# A minibinder and its interface with an archaeal DUF3795 protein

The starting design is a 63-residue minibinder that sets two helices, and the loop between them, against a DUF3795 domain-containing protein from Archaea. The surface it covers is made mostly of loops. All structures and binding outcomes described here are computed, not measured.

Target sequence: MKAPSVRMAACGLDCQTCSLRTFPFDSEAAEEALSWYRKQGWLEEGEGVEEAVVKGLYCKGCHGPRNEHWSPDCWILACCVDARNLDTCTECREFPCKRLLDWSEGNEAYSQALRNLHSISKDFAGREY

Starting binder sequence: SQAEREAFDARAWAFVRQYREHIRRYGPKSNSMPARAIRLRLREFRQRSRSPRLRRAIAAVLA

Predicted starting complex, target first:
């Protein structure tokens, strides 16, 4: 059974392939996610997918239930999704805003997320205006 | 056994240290999945611990 399809995260992270979201549906994702959870001490050796889900270690992405999100207090969620009712930051008139730019410089994953958003924005910008 | 008690205490103290560092970096009472996972484990350790010192340390970081 495949993981439910999801939209790109508000910040541009690729939730479609993220093991923290896909691990109940994909054995390679489960191997990766559960191994990492055990390394953190959040799961015991004998605990598997069901136990991880019951313990709340299952992210459903930015457009899923807030209580099933990795970081419910994320400022990008609050601004983009909650306050502005947008799918991603590319839909905001201020994109890319200074706060988002500063955030994206924090590590390579966030920098890649911003590049993903620019890729989407470029596709739309190629339309006749 | 003694070894099992020592292993249990060592694991519990590791989580106390992990959560102190998490609070230092992100503040207390974060709702992130890592924070909730760590707090869940700390509550389990507190319930099962026979060490008054460990129980007090856990209560302090969860307060």
């Amino acid at each position: 059974m495949k993981a439910p399809s999801v939209r790109m995260a508000a910040c541009g992270l690729d939730c479609q392939t993220c093991s923290l979201r896909t691990f109940p549906f994909d054995s390679e994702a489960a191997e990766e996610a559960l191994s990492w959870y055990r390394k953190q001490g959040w799961l015991e050796e004998g605990e598997g997918v069901e136990e991880a889900v019951v313990k709340g270690l299952y992210c459903k992405g930015c457009h899923g239930p807030r209580n099933e999100h990795w970081s419910p207090d994320c400022w990008i969620l609050a601004c983009c999704v909650d306050a502005r009712n947008l799918d991603t930051c590319t839909e905001c008139r201020e994109f890319p805003c200074k706060r988002l730019l500063d955030w994206s410089e924090g590590n390579e994953a966030y920098s890649q997320a911003l590049r993903n958003l620019h890729s989407i924005s470029k596709d739309f910008a190629g339309r006749e205006y | 056994s003694q070894a099992e008690r020592e292993a249990f205490d060592a694991r519990a103290w590791a989580f106390v240290r992990q959560y102190r560092e998490h609070i230092r970096r992100y503040g207390p009472k974060s709702n992130s999945m890592p924070a909730r996972a760590i707090r869940l484990r700390l509550r389990e350790f507190r319930q099962r611990s026979r060490s008054p010192r460990l129980r007090r340390a856990i209560a302090a970081v969860l307060a």

The binder's second helix supplies most of the interface. Near its beginning, Met33 nestles among target Leu57, Tyr58, Cys59, Glu68, His69 and Trp70, and forms a backbone-to-backbone hydrogen bond with that tryptophan. Binder Pro34 lies against target Trp42 and Trp70, while binder Ala37 and Ile38 also meet Trp42. Farther along, binder Leu40 rests against target Lys55. Binder Arg41 hydrogen-bonds to the backbone of target Gly41 and forms a salt bridge with target Glu44, although it also sits near the like charge of Lys55.

From the binder's first helix, Arg11 pairs with target Glu44, and Phe15 covers target Gly41 and Trp42. In the connecting loop, binder Asn31 touches target Pro72 and makes a backbone hydrogen bond to target Asp73.

## The connecting loop and the second helix

Step 1. When Ser32→Gln is introduced into the starting design, predicted binding to the target declines. The binder's serine only grazes target Trp70, Ser71 and Pro72. With glutamine, the complex cannot be modelled reliably, so there are no new contacts to inspect. One plausible reading is that a small residue suits this spot just ahead of Met33, where the two backbones come close. The starting sequence remains the working design, meaning the best so far and the one on which the next substitution is made.

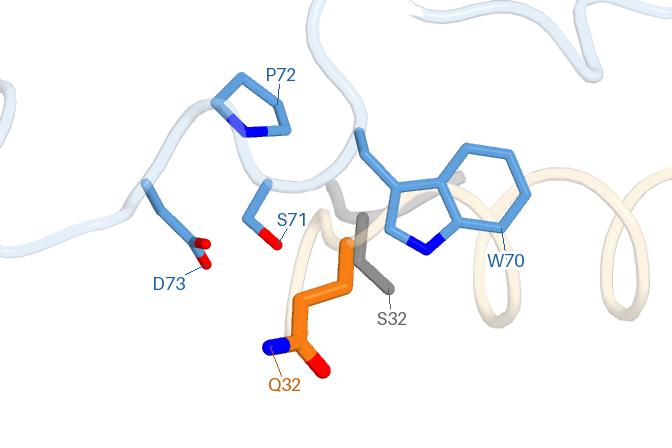
Ser32→Gln is shown with the old side chain in gray, the new one in orange, and target Trp70, Ser71, Pro72 and Asp73 in blue. Here and below, any dashes link polar atoms that lie close in one sampled model; the discussion ignores those that don't recur across predictions.

Step 2. The binder bearing Pro34→Asp + Arg36→Lys is predicted to underperform the working design. Before the change, the proline lies against target Trp42 and Trp70, and the arginine brushes target Gly56, Asn67, His69 and Pro72. Afterward the binder's placement is uncertain. Aspartate would bring a charge that prefers water up against aromatic rings, while lysine keeps arginine's charge but offers fewer hydrogen bonds. Either could contribute, and neither is kept.

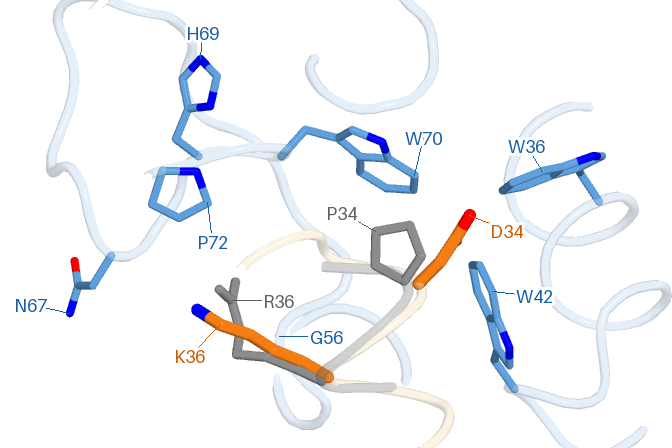
The Pro34→Asp + Arg36→Lys variant is laid onto the earlier design's pose, near target residues including Trp42, Asn67, His69 and Trp70.

Step 3. I'd call Ala37→Val + Gln47→Glu a predicted winner for binding the target. Alanine reaches only target Trp42, whereas valine, with two more methyl groups, also reaches target Leu57. Nearby, binder Met33 gains contact with target Gly56, and binder Arg36 gains a hydrogen bond to the backbone of target Asn67. Binder position 47 has no persistent contact as either glutamine or glutamate. Fuller nonpolar packing by valine is therefore the likelier explanation, though this step alone cannot separate the two substitutions. Both enter the working design.

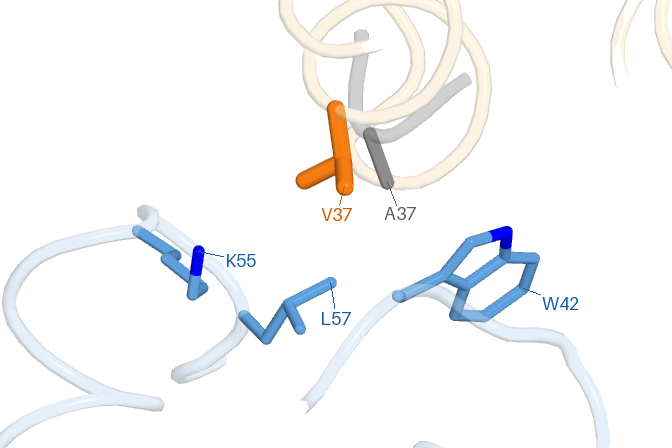
Ala37→Val is shown with target Trp42, Lys55 and Leu57.

Step 4. When Pro34→Arg is introduced into the working design, predicted binding is greatly weakened. Proline's compact ring fits against target Trp42 and Trp70, and the arginine variant has no dependable placement. Proline often pairs well with aromatic faces, and its restricted backbone is comfortable in the first turn of a helix. A long, charged side chain probably cannot reproduce that fit. Pro34 stays.

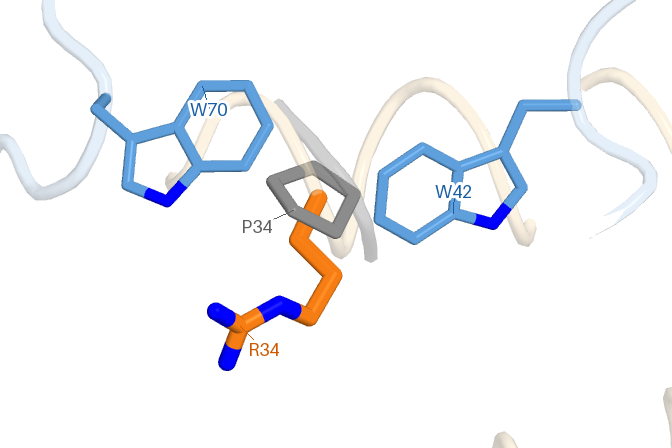
Pro34→Arg is shown beside target Trp42 and Trp70.

## Both helices around target Gly41 and Trp42

Step 5. Against the target, the Gln18→Glu + Arg41→Ile variant is predicted to perform far worse than the working design. In the working design, binder Gln18 hydrogen-bonds to target Trp42 and to the backbone of target Gln40. Binder Arg41 holds the backbone of target Gly41 and pairs with target Glu44. The variant gives no trustworthy model, but chemistry suggests two problems: glutamate lacks glutamine's hydrogen-bond donor, and isoleucine can make neither of arginine's polar contacts. The loss cannot be divided between them, and both are discarded.

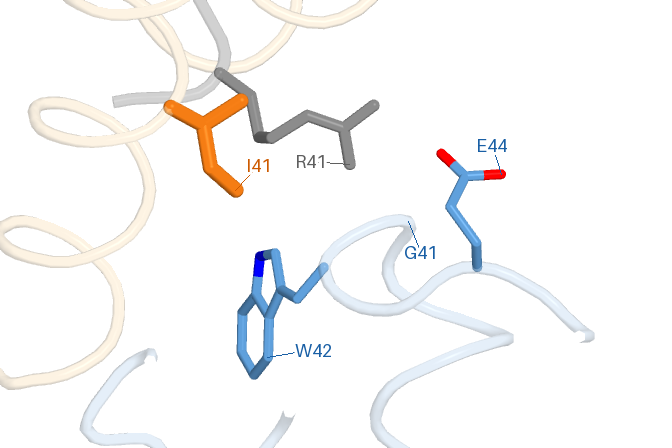
Arg41→Ile is shown with target Gly41, Trp42 and Glu44.

Step 6. Swap in Val37→Ala and the design ends up a weaker binder in the prediction. Alanine keeps the contact with target Trp42 but gives up target Leu57. This reversal supplies the comparison that step 3 lacks: binder Glu47 is present on both sides, so the valine itself is shown to help, probably by spanning the two hydrophobic target residues. Val37 is retained.

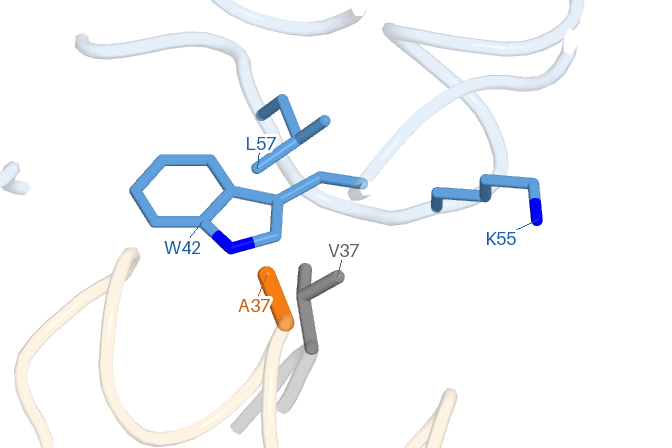
Val37→Ala is shown with target Trp42, Lys55 and Leu57.

Step 7. When Gln18→His is introduced, predicted binding declines sharply. The glutamine bonds to both the backbone of target Gln40 and target Trp42, while the histidine variant cannot be positioned with confidence. Histidine can also donate and accept hydrogen bonds, but from a rigid ring with a different reach. The site seems to need the geometry of glutamine's amide as well as its polarity, and Gln18 stays.

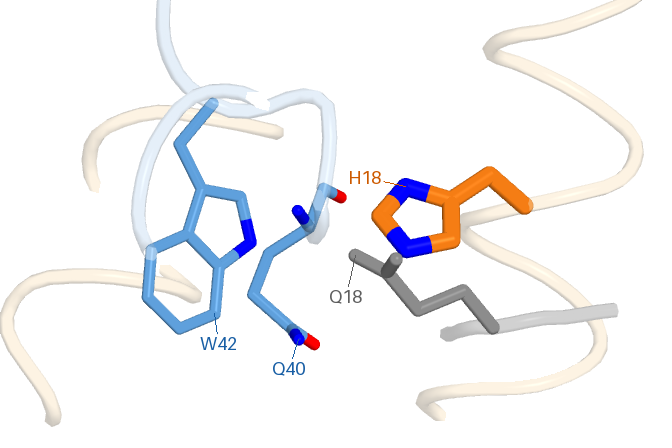
Gln18→His is shown beside target Gln40 and Trp42.

Step 8. The binder bearing Ala14→Pro underperforms the working design in the calculation. Neither residue makes a lasting contact with the target, so contacts do not explain the result. Proline in the middle of a helix removes a backbone hydrogen bond and tends to cause a kink, which here could disturb binder Phe15 and Gln18. Binder Pro34, at the beginning of its helix, would largely escape that cost. Ala14 is kept.

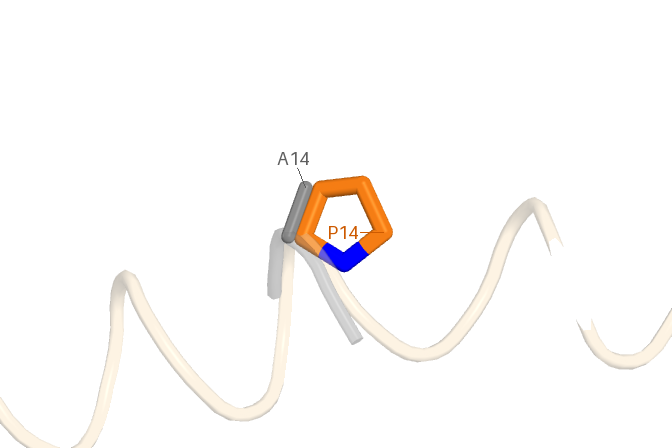
Ala14→Pro is shown with no target residue close enough to be drawn.

Step 9. I'd call Phe15→Tyr + Ser30→Thr a loser for predicted binding, by a wide margin. In the working design, the phenylalanine lies over target Gly41, and the serine only skims target Asp73. No reliable arrangement emerges for the variant. Tyrosine's added hydroxyl might crowd the target, or threonine's branch might alter the binder's loop, but the pair does not tell us which matters. Neither goes forward.

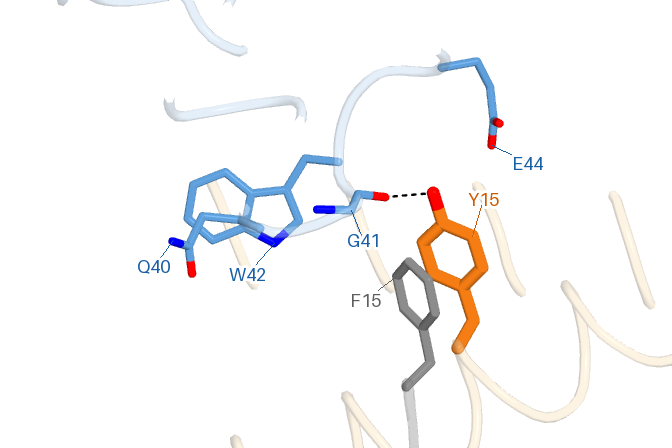
Phe15→Tyr is shown with target Gln40, Gly41, Trp42 and Glu44.

Step 10. With Phe15→Tyr + Gln18→His introduced, computed binding is severely weakened. The original residues sit a helical turn apart and together engage target Gln40, Gly41 and Trp42. The variant's contacts are too uncertain to read. Since histidine alone causes a large predicted loss in step 7, this result says little about tyrosine, which has appeared only alongside other substitutions. The working design is unchanged.

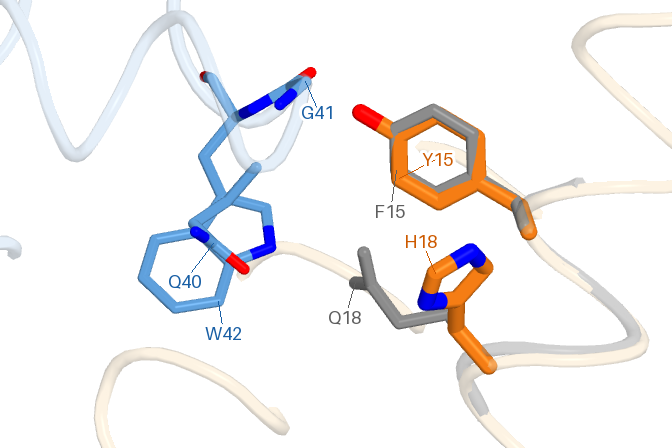
The Phe15→Tyr + Gln18→His variant is laid onto the earlier design's pose, with target Gln40, Gly41 and Trp42.

## The target's tryptophans

Step 11. Against the target, the Pro34→Ile variant is predicted to perform far worse than the working design. Proline's contacts with target Trp42 and Trp70 give way to a poorly defined complex. Isoleucine is nonpolar, so unwanted charge cannot account for all the results at this position. An explanation that fits aspartate, arginine and isoleucine alike is that proline's ring shape, its backbone restraint, or both are needed. Pro34 again stays.

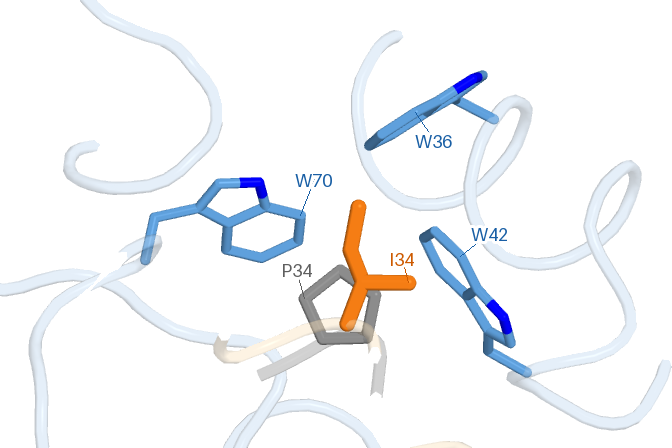
Pro34→Ile is shown with target Trp36, Trp42 and Trp70.

Step 12. Swap in Ile38→Met and the design ends up a stronger predicted binder. Both side chains contact target Trp42, and the new interactions appear elsewhere. Binder Arg41 now also leans on Trp42, and the binder's own Glu44 forms a salt bridge with target Lys55. Methionine is unbranched and flexible, which may let the helix settle more closely around the tryptophan. Met38 joins the working design.

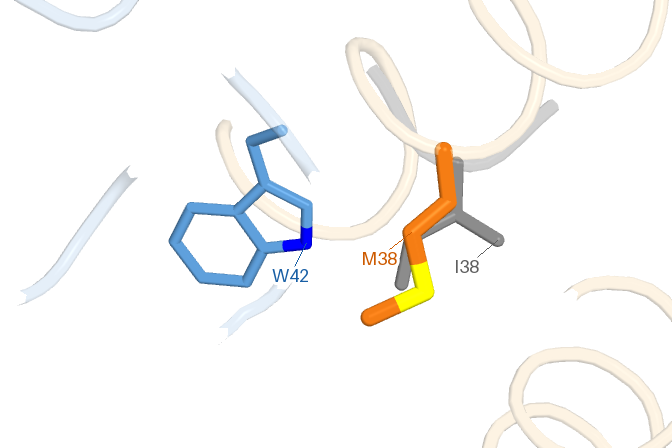
Ile38→Met is shown against target Trp42.

## The target loop from Asn67 to Asp73

Step 13. When Arg36→Thr is introduced, predicted binding falls steeply. The arginine hydrogen-bonds to the backbone of target Asn67, and the threonine variant yields no credible placement. Threonine is probably too short to make that bond, and its branching next to the backbone is less favorable in a helix. Arg36 remains.

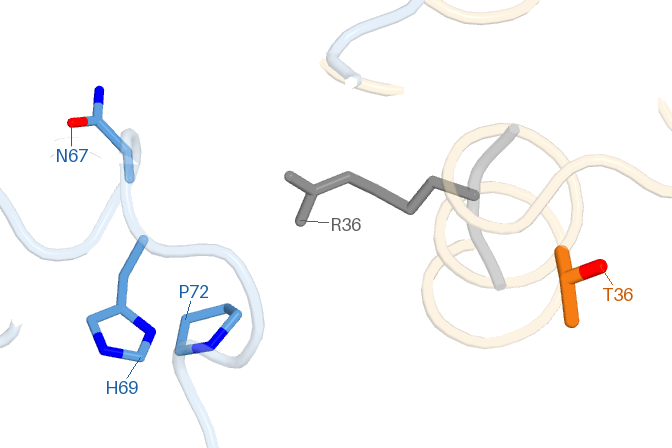
Arg36→Thr is shown with target Asn67, His69 and Pro72.

Step 14. The binder bearing Arg36→Glu is predicted to fall far short of the working design. The same bond to target Asn67 is at stake, and again the variant's position is unresolved. Glutamate is longer than threonine and suits a helix, but its side chain cannot donate to a backbone carbonyl, and it reverses the charge. Together, these results suggest a need for a long, positive hydrogen-bond donor. Lysine appears only in the pair of step 2, so its own effect is unknown. The arginine is kept.

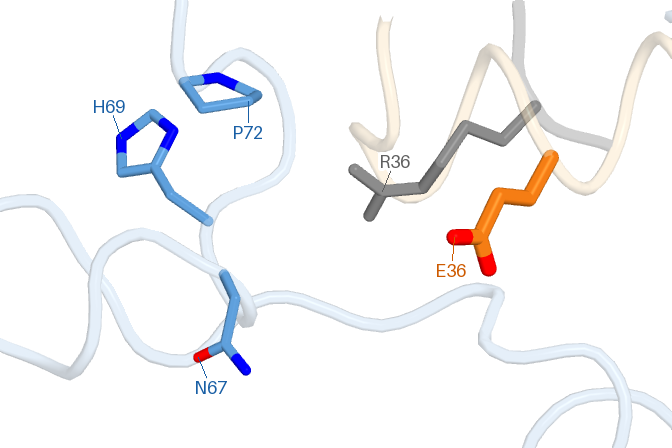
Arg36→Glu is shown with target Asn67, His69 and Pro72.

Step 15. On the prediction, I'd call Asn31→Ile + Met38→Trp a heavy loser for binding. Binder Asn31 makes a backbone hydrogen bond to target Asp73, and Met38 sits against target Trp42. The variant cannot be placed reliably. Isoleucine could in principle keep a backbone bond, but it disfavors some loop shapes that asparagine adopts easily. Tryptophan, meanwhile, may be too bulky at position 38. Neither idea is tested separately, and both substitutions are dropped.

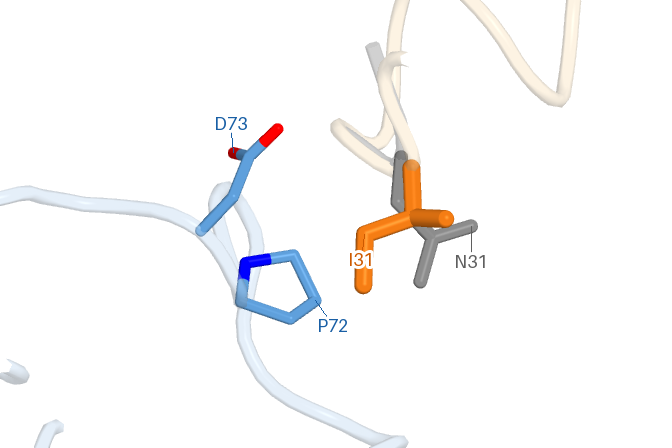
Asn31→Ile is shown beside target Pro72 and Asp73.

## The first helix over target Gly41

Step 16. When Phe15→Ile is introduced into the working design, predicted binding is improved. At this stage phenylalanine contacts target Gly41 and Trp42, whereas isoleucine contacts only Gly41. Binder Met33 also loses its contact with target Gly56, so the contacts do not explain the gain. Perhaps a smaller aliphatic side chain sits more easily over the backbone that glycine leaves exposed. Ile15 is carried forward.

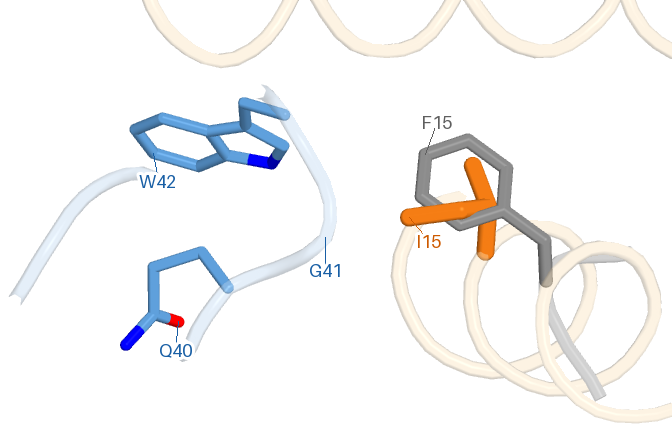
Phe15→Ile is shown with target Gln40, Gly41 and Trp42.

## The interface as a whole

The best design overall carries Phe15→Ile + Ala37→Val + Ile38→Met + Gln47→Glu. It is predicted to bind far better than the starting design, and its interface is modelled with confidence.

Final binder sequence: SQAEREAFDARAWAIVRQYREHIRRYGPKSNSMPARVMRLRLREFRERSRSPRLRRAIAAVLA

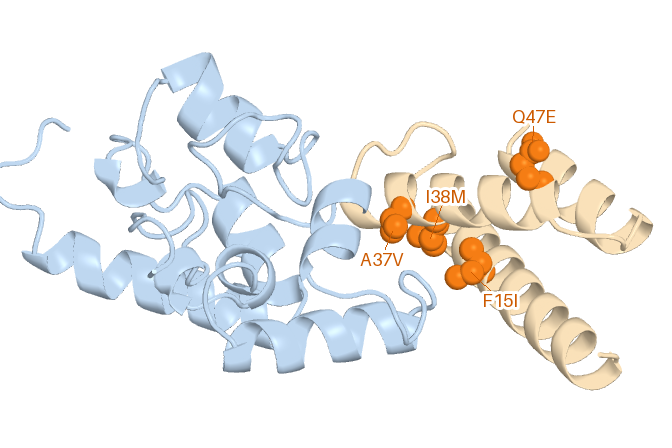
The whole final complex is shown with the target in pale blue, the binder in pale orange, and the side chains that differ from the start as orange spheres.

The predictions favor a closely fitted nonpolar center around target Trp42, Leu57 and Trp70. On the binder, that means proline at 34, valine over alanine at 37, and methionine over isoleucine at 38, with isoleucine preferred to phenylalanine at 15 beside target Gly41. Binder Met33 is extensively embedded in the target's loops and Leu40 rests on target Lys55, although neither is varied.

Around that center, the predictions favor polar groups that reach the target's backbone: binder Gln18 to target Gln40, and binder Arg36 to target Asn67. The final model also retains binder Asn31 at target Asp73, and binder Arg11 and Arg41 at target Glu44, but none of these is changed on its own.

The predictions argue against replacing binder Pro34, even with a hydrophobic residue, and against histidine at 18, a short or acidic side chain at 36, glutamine in place of the small Ser32, or proline at 14 within the first helix.